# Mutating a minibinder against a bacteriophage protein

The target is a bacteriophage protein from Pseudomonadota.

Target sequence: MHGAISLIPGVVRLRGFENDTHKTDVNGIPPHSVAMIVDGGDATEIAKTIALKKTPGSGTFGDTTINVRNHYGLSTPVRFSRPVDVPVYVELSITAFEGYTTLVGDRIKTAIAKYINTIVIGDNVYLARLYSPANLPGDEEGKTYDINSLKIGRSAHALAESNLKIAFNEAPVCNIDNINVVVT

Starting binder: MRFTRSARRRRNRRVRRVRLRRFRDEDSGEYYYVLMLFFSPRDDGGHNRERYSDVFVLNEDELDEFIRELPDDSDLARLLDRELDRLRR

Structure prediction before any mutation:
């Protein structure tokens, strides 16, 4: 199922959650049900793919409902969700050396944003893991500065050196305009 | 983690700073570390004139292995010991 949905044009991230228990789980997923959370892609193509690939007898859960015709021509509801976007703000403190320019700063922002925008839906933003893309590994321009510290938050006014919690139905997103590189 | 190659590269460069940051994964309760190694260019006009840094994200076992693979009496081992002492407070 995951692989098939990922091939749909426009799908950028997806995550599947299963509740194989007899009770509604902590995420609100009904018993014996799958919750697909899909960022991008055509809703009808997603629903058709879920219907084709899901385990027979399992339910579907989500805030998007698409009716898919079965073999008998009857409309059958298929449910999935779109993620709720969580904007991530980043402050990077660096010490700049000869060769550092604002173009290097732009490449750092691009690397951080790319990393955050590819974090799996429902996974936290772990502060420590941002140090690697921020260092521009394998890039000659990564040799023109030293990283002092990183801070992240849900707003520019709530930056901290702590992880950012992400709910199962949320996707972290980072616009490069929300990344501030502070040269000290 | 493949830090043996990094240890070999470090033999040829002067380490000027080590930073070790410790973070806790609240989901697992385990610690993980960001190890930053900052190197200087040589002053003698050699081919290694560029500043650079290596960044490692390590769990507890990987940090222990990194420490075990360091040459005794190296500047890197000394600087890392200072950072470890600071974190143990």
């Amino acid at each position: 199922m995951h692989g098939a949905i990922s091939l749909i044009p426009g799908v950028v991230r997806l995550r599947g959650f299963e509740n194989d228990t007899h009770k509604t789980d902590v995420n609100g997923i009904p018993p014996h049900s799958v919750a697909m959370i899909v960022d991008g892609g055509d809703a009808t193509e997603i629903a058709k793919t879920i219907a084709l690939k899901k385990t027979p007898g399992s339910g579907t859960f989500g805030d998007t409902t698409i009716n898919v015709r079965n073999h008998y021509g009857l409309s059958t509801p298929v449910r999935f969700s779109r993620p709720v976007d969580v904007p991530v703000y980043v402050e990077l403190s660096i010490t700049a050396f000869e060769g550092y320019t604002t173009l290097v700063g732009d490449r750092i922002k691009t690397a951080i944003a790319k990393y955050i925008n590819t974090i799996v839906i429902g996974d936290n933003v772990y502060l420590a893991r941002l140090y690697s893309p921020a260092n521009l590994p394998g890039d000659e321009e990564g040799k023109t500065y030293d990283i002092n510290s990183l801070k992240i938050g849900r707003s520019a006014h709530a930056l901290a050196e702590s992880n950012l919690k992400i709910a199962f139905n949320e996707a972290p997103v980072c616009n490069i305009d929300n990344i501030n590189v502070v040269v000290t | 983690m493949r830090f043996t190659r990094s240890a070999r590269r470090r033999r040829n460069r002067r380490v000027r700073r080590v930073r070790l940051r410790r973070f806790r994964d609240e989901d697992s309760g385990e610690y993980y570390y960001v190890l930053m190694l900052f190197f200087s260019p040589r002053d003698d006009g050699g081919h290694n004139r560029e500043r650079y840094s290596d960044v490692f994200v390590l769990n507890e076992d990987e940090l222990d292995e990194f420490i075990r693979e360091l040459p005794d009496d190296s500047d890197l081992a000394r600087l890392l010991d200072r950072e470890l002492d600071r974190l143990r407070r």

All structures and effects on binding described here are computed predictions, not laboratory measurements.

## N12G

N12G leaves predicted binding essentially unchanged. Neither asparagine nor glycine keeps up a contact with the target from this spot in the binder's first helix, and the starting design remains the baseline.

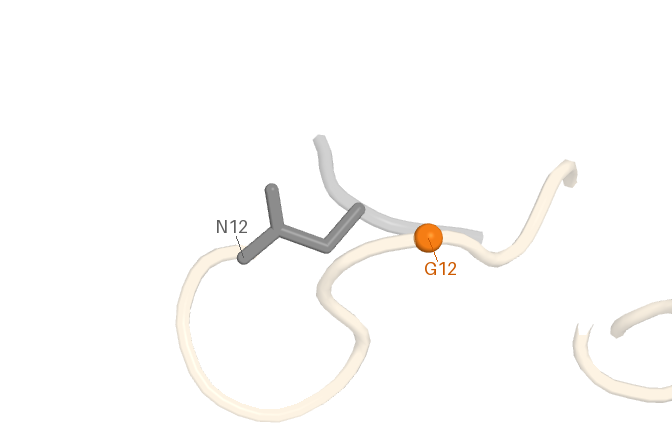
N12G, with the old side chain gray and the new orange; target residues, blue in these close-ups, are too distant to appear here. Each close-up shows one of several predicted models, with close polar atoms joined by dashes; some don't hold up in repeat predictions, and the text doesn't count them.

## R19K/R24F/V57P

R19K/R24F/V57P ranks better and becomes the baseline. In the binder's third strand, Val57 rests against target Ala128, whereas the proline ring also reaches Arg129. In the first strand, Lys19 moves a hydrogen bond from the backbone of target Asn148 to that of Ile147, and Phe24 gives up the arginine's marginal contact with target Asn163.

Binder Asp25 also gains a hydrogen bond to that asparagine. The broader proline packing may help, but the three mutations cannot be separated.

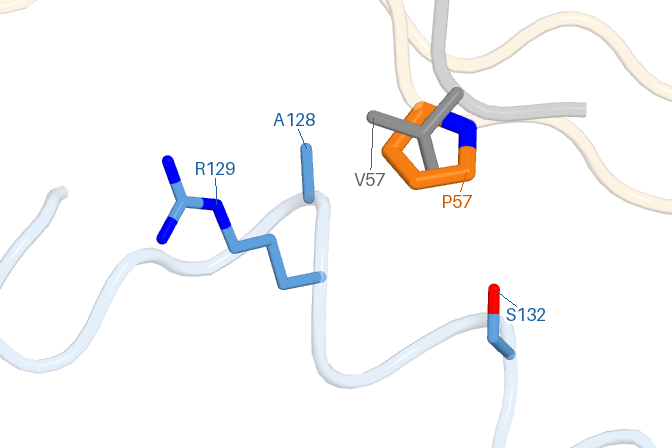
V57P beside target Ala128, Arg129 and Ser132.

## F23H/V55L

F23H/V55L ranks far worse, and the binder can no longer be placed reliably. In the baseline, binder Phe23 lies against target Leu127 and Glu161, and binder Val55 against target Tyr131 and Asn135. Histidine is more polar than phenylalanine, and leucine is longer and less suited to a strand than valine, so either could spoil the fit.

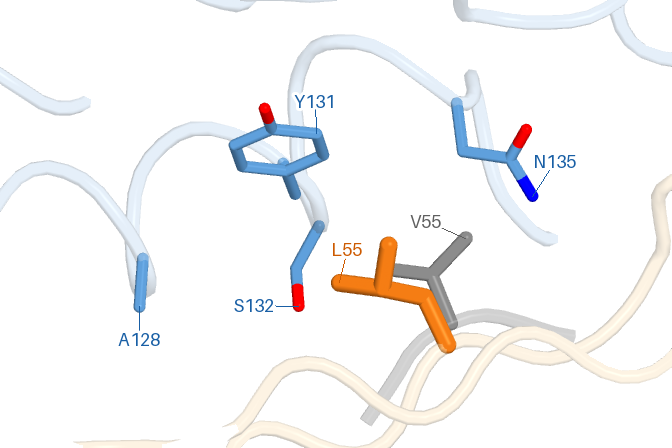
V55L laid onto the baseline pose, with target Ala128, Tyr131, Ser132 and Asn135.

## R51L

The predicted effect of R51L is negative. Arg51, in a binder loop, leans on target Phe97, while leucine only grazes that ring and target Lys143. Arginine's reach and flat, charged tip may suit the aromatic partner better. Farther away, binder Tyr32 loses its contacts with target Ala128 and Asn163.

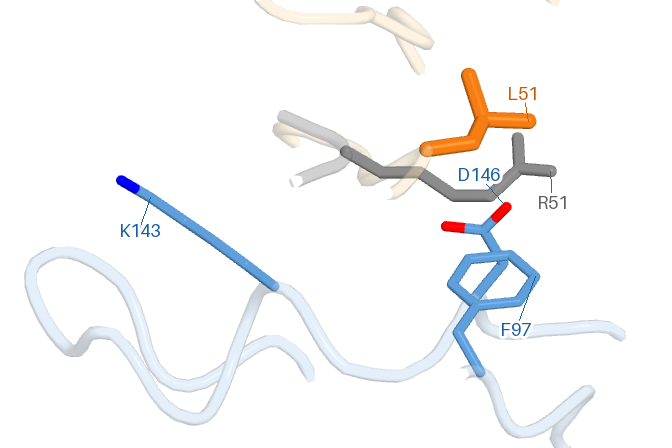
R51L with target Phe97, Lys143 and Asp146.

## F38Q

F38Q is expected to enhance affinity and is carried forward. Phe38, in the binder's second strand, presses a nonpolar ring against target Asp146. Glutamine makes only light contact, but an amide is probably a better neighbor for a carboxylate. Binder Glu50 also loses both its salt bridge to target Lys143 and an unfavorable approach to target Glu140.

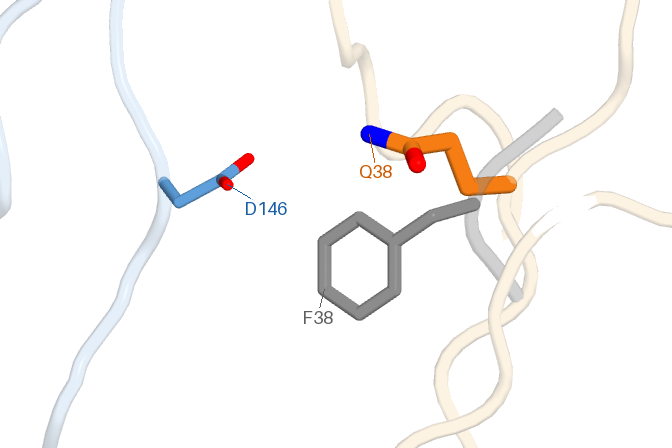
F38Q next to target Asp146.

## E50G/Y52S/P57V

E50G/Y52S/P57V underperforms badly in silico, and the binder shifts on the target. Binder Tyr52 packs against target Asp146 and makes a backbone hydrogen bond to Asn135, whereas serine merely brushes target Lys143. Valine at 57 trades the proline's packing against target Ala128 and Arg129 for a faint contact with Ala128. Gly50 removes only marginal contacts, making the other two mutations the likelier causes.

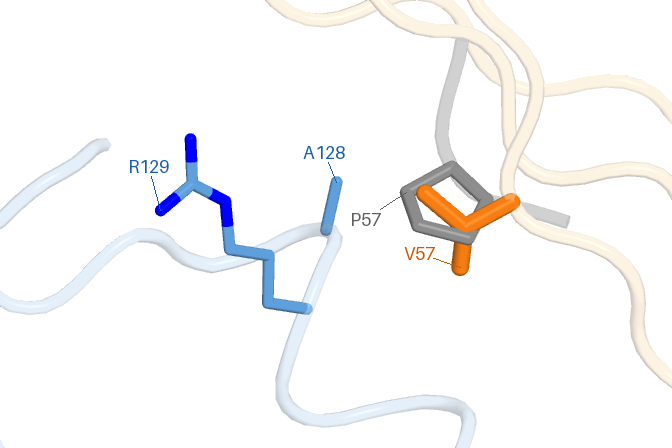
P57V with target Ala128 and Arg129.

## D25N

Predicted binding is sharply reduced by D25N. Binder Asp25, in the first strand, hydrogen-bonds to target Asn163, while asparagine only skims that residue and Tyr126. Since the size hardly changes, the likely difference is that a charged carboxylate accepts this bond better than a neutral amide.

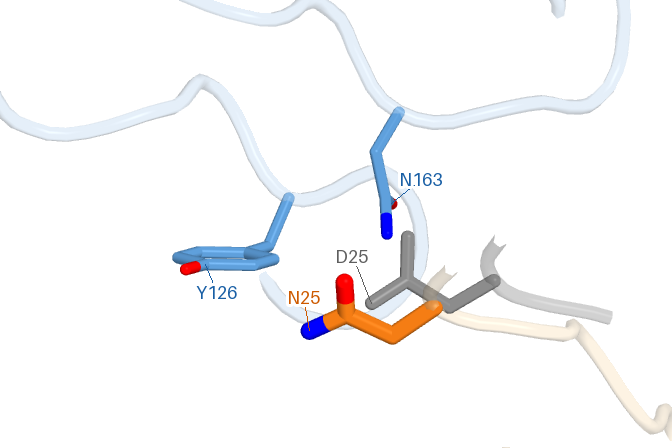
D25N with target Tyr126 and Asn163.

## F56A/D75E

F56A/D75E ranks far below the baseline and yields no trustworthy binding geometry. Neither Phe56 in the binder's third strand nor Asp75 in its third helix has a lasting target contact, so the interface offers no explanation. Removing the large ring might weaken the binder's own fold.

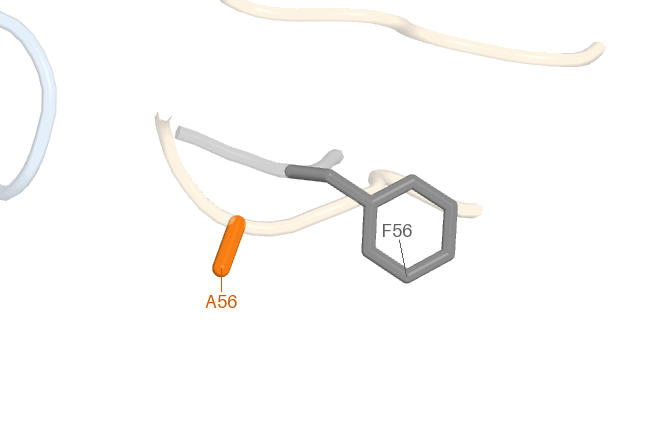
F56A laid onto the baseline pose, with no target residue near enough to draw.

## R21Y/Y32F/P57S

R21Y/Y32F/P57S has a strongly negative predicted effect, leaving the binder's placement uncertain. Binder Tyr32 packs against target Ala128 and Asn163 and hydrogen-bonds to the latter, and phenylalanine lacks its hydroxyl. Ser57 removes the ring that meets target Ala128 and Arg129, and Tyr21 puts a rigid aromatic where arginine just reaches target Asn148. Any of these could contribute.

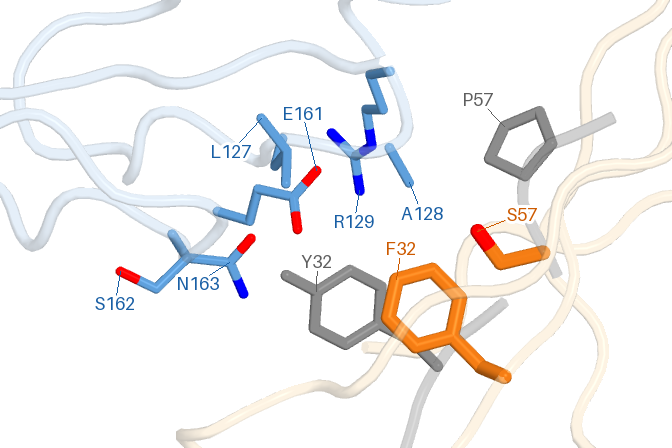
Y32F and P57S among target residues including Ala128, Arg129 and Asn163.

## R13K/R21K

R13K/R21K outperforms the baseline in silico and replaces it. Where binder Arg21 only grazes target Asn148, lysine hydrogen-bonds to its backbone, and also lies against and hydrogen-bonds to target Tyr131. Binder Arg51 picks up contacts with target Gly142 as well. Position 13 stays off the interface in the first helix, so the slimmer cation at 21 is the more plausible cause, though it is not tested alone.

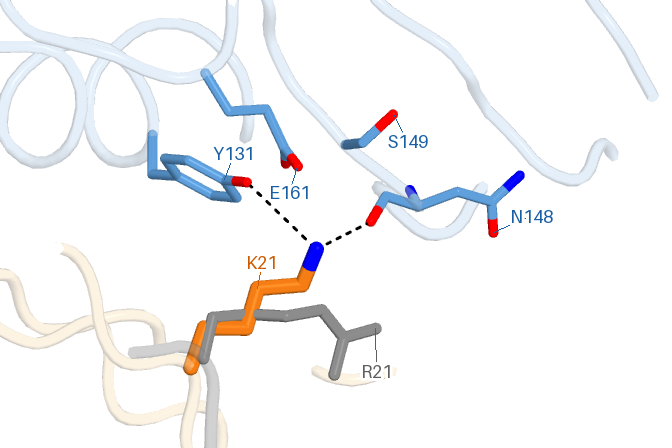
R21K with target Tyr131, Asn148, Ser149 and Glu161.

## D25N on the new baseline

D25N again ranks far worse. The hydrogen bond to target Asn163 once more gives way to glancing contacts with it and Tyr126, strengthening the inference that this binder position needs a carboxylate.

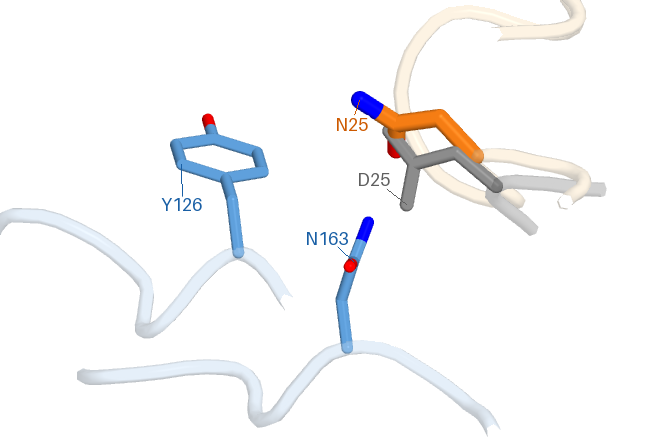
D25N beside target Tyr126 and Asn163.

## D54A

D54A is expected to reduce affinity. At this position in the binder's third strand, both side chains scarcely meet target Asn135, so local contacts do not explain the result. Binder Tyr32 loses its hold on target Ala128 and Asn163, which may signal an indirect effect.

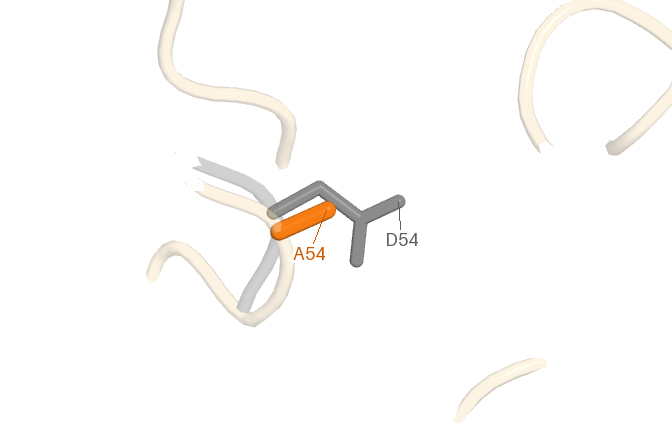
D54A, with no target residue close enough to show.

## R11E/Y32D/L63F

With R11E/Y32D/L63F, predicted binding is improved, and all three mutations are kept. Binder positions 11 and 63, in the first and second helices, have no persistent target contact before or after. Asp32 gives up the tyrosine's packing and hydrogen bond, only brushing target Tyr126, Ala128 and Asn163.

Elsewhere, binder Met36 gains packing against target Ile147, and binder Pro57 against target Ser132, while the binder's 51–52 loop segment loses contacts. The source of the gain is unclear, but Tyr32 is dispensable here, which cautions against blaming earlier setbacks on its lost contacts.

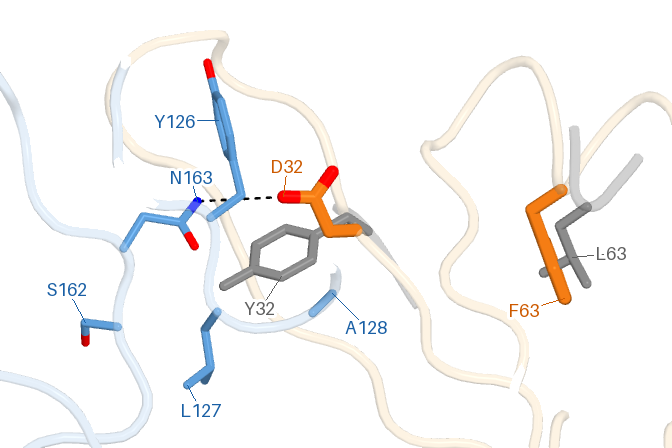
Y32D and L63F, with target residues including Tyr126, Ala128 and Asn163.

## R5L/L70A

R5L/L70A is expected to reduce affinity greatly. Neither position, one in the binder's first helix and one in a loop, engages the target steadily in either form. Contacts give no answer, though trimming Leu70 might cost the binder internal packing.

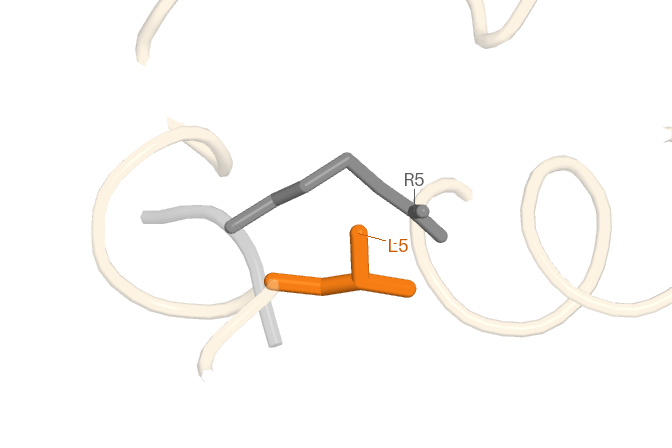
R5L, with no target residue within drawing range.

## D27E/Y52F

D27E/Y52F ranks about level with the baseline and is not kept. Binder Glu27 preserves the aspartate's hydrogen bond to target Asn124 and salt bridge to Lys165, suggesting that either acid serves in this loop. The ring at binder position 52 moves from target Lys143 to Asp146 and adds a backbone hydrogen bond there, while binder Met36 loses target Ile147. These changes may offset each other.

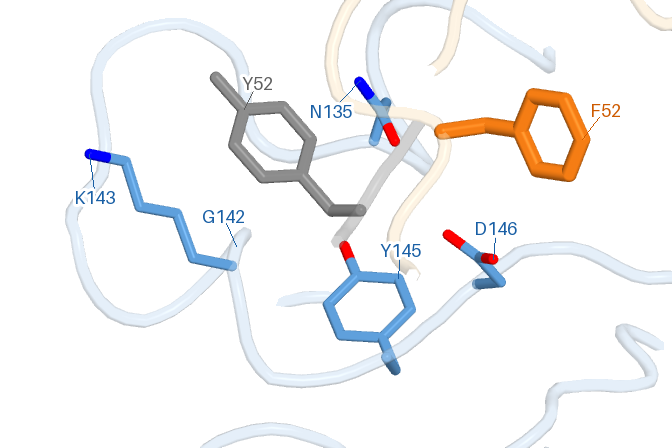
Y52F with target residues including Asn135, Lys143 and Asp146.

## E50G

On its own, E50G has a positive predicted effect and is adopted. Binder Glu50 now sits near target Asp146, and glycine, which has no stable target contact, removes that pairing of like charges. Binder Asn48 gains hydrogen bonds to the backbones of target Glu98 and Lys143, perhaps because the loop is freer to settle. This further implicates Y52S or P57V in the earlier triple mutant, although the background differs.

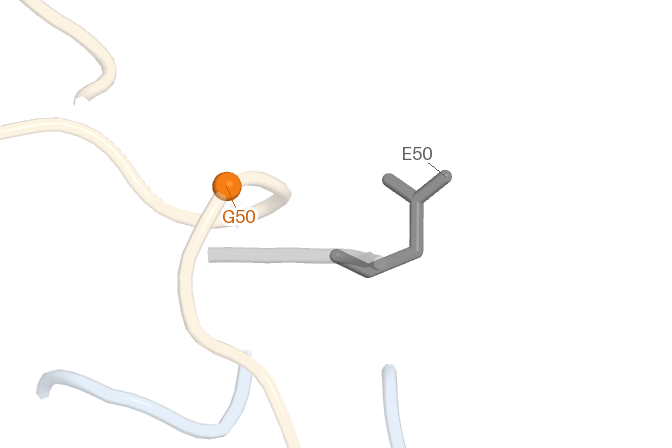
E50G, with the previous binder laid onto the new pose and no target residue near enough to draw.

## What this target wants from a binder

The best design carries R11E/R13K/R19K/R21K/R24F/Y32D/F38Q/E50G/V57P/L63F. It ranks far better than the start, and its interface is predicted with confidence.

Final binder: MRFTRSARRRENKRVRRVKLKRFFDEDSGEYDYVLMLQFSPRDDGGHNRGRYSDVFPLNEDEFDEFIRELPDDSDLARLLDRELDRLRR

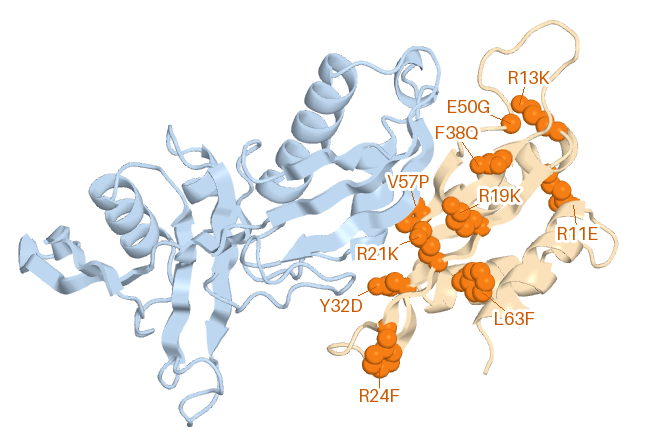
The final complex, with the target pale blue, the binder pale orange and side chains that differ from the start as orange spheres.

The predictions favor a nonpolar sheet face against the target's helical stretch from Leu127 to Asn135. Binder Phe23, Val34, Val55 and Pro57 supply it, with Met36 reaching target Ile147. Every mutant that replaces Phe23, Val55 or Pro57 ranks far worse, though always with several mutations at once.

Around that face, they favor specific polar partners. The clearest is binder Asp25 for target Asn163, where even asparagine is a poor substitute. The others are lysine at 21 for target Tyr131 and the Asn148 backbone, an acid at 27 for target Asn124 and Lys165, and glutamine at 38, which in the final model hydrogen-bonds to target Asp146. In the binder's loop, Asn48 and Arg51 cover target Phe97, an aromatic ring suits position 52, and Ser53 hydrogen-bonds to target Asn135 and Asp146.

The predictions argue against phenylalanine at 38 or glutamate at 50, both near target Asp146, and against leucine at 51 or alanine at 54. They also suggest caution in trimming large hydrophobic binder residues such as Phe56 and Leu70, which may support the fold without contacting the target.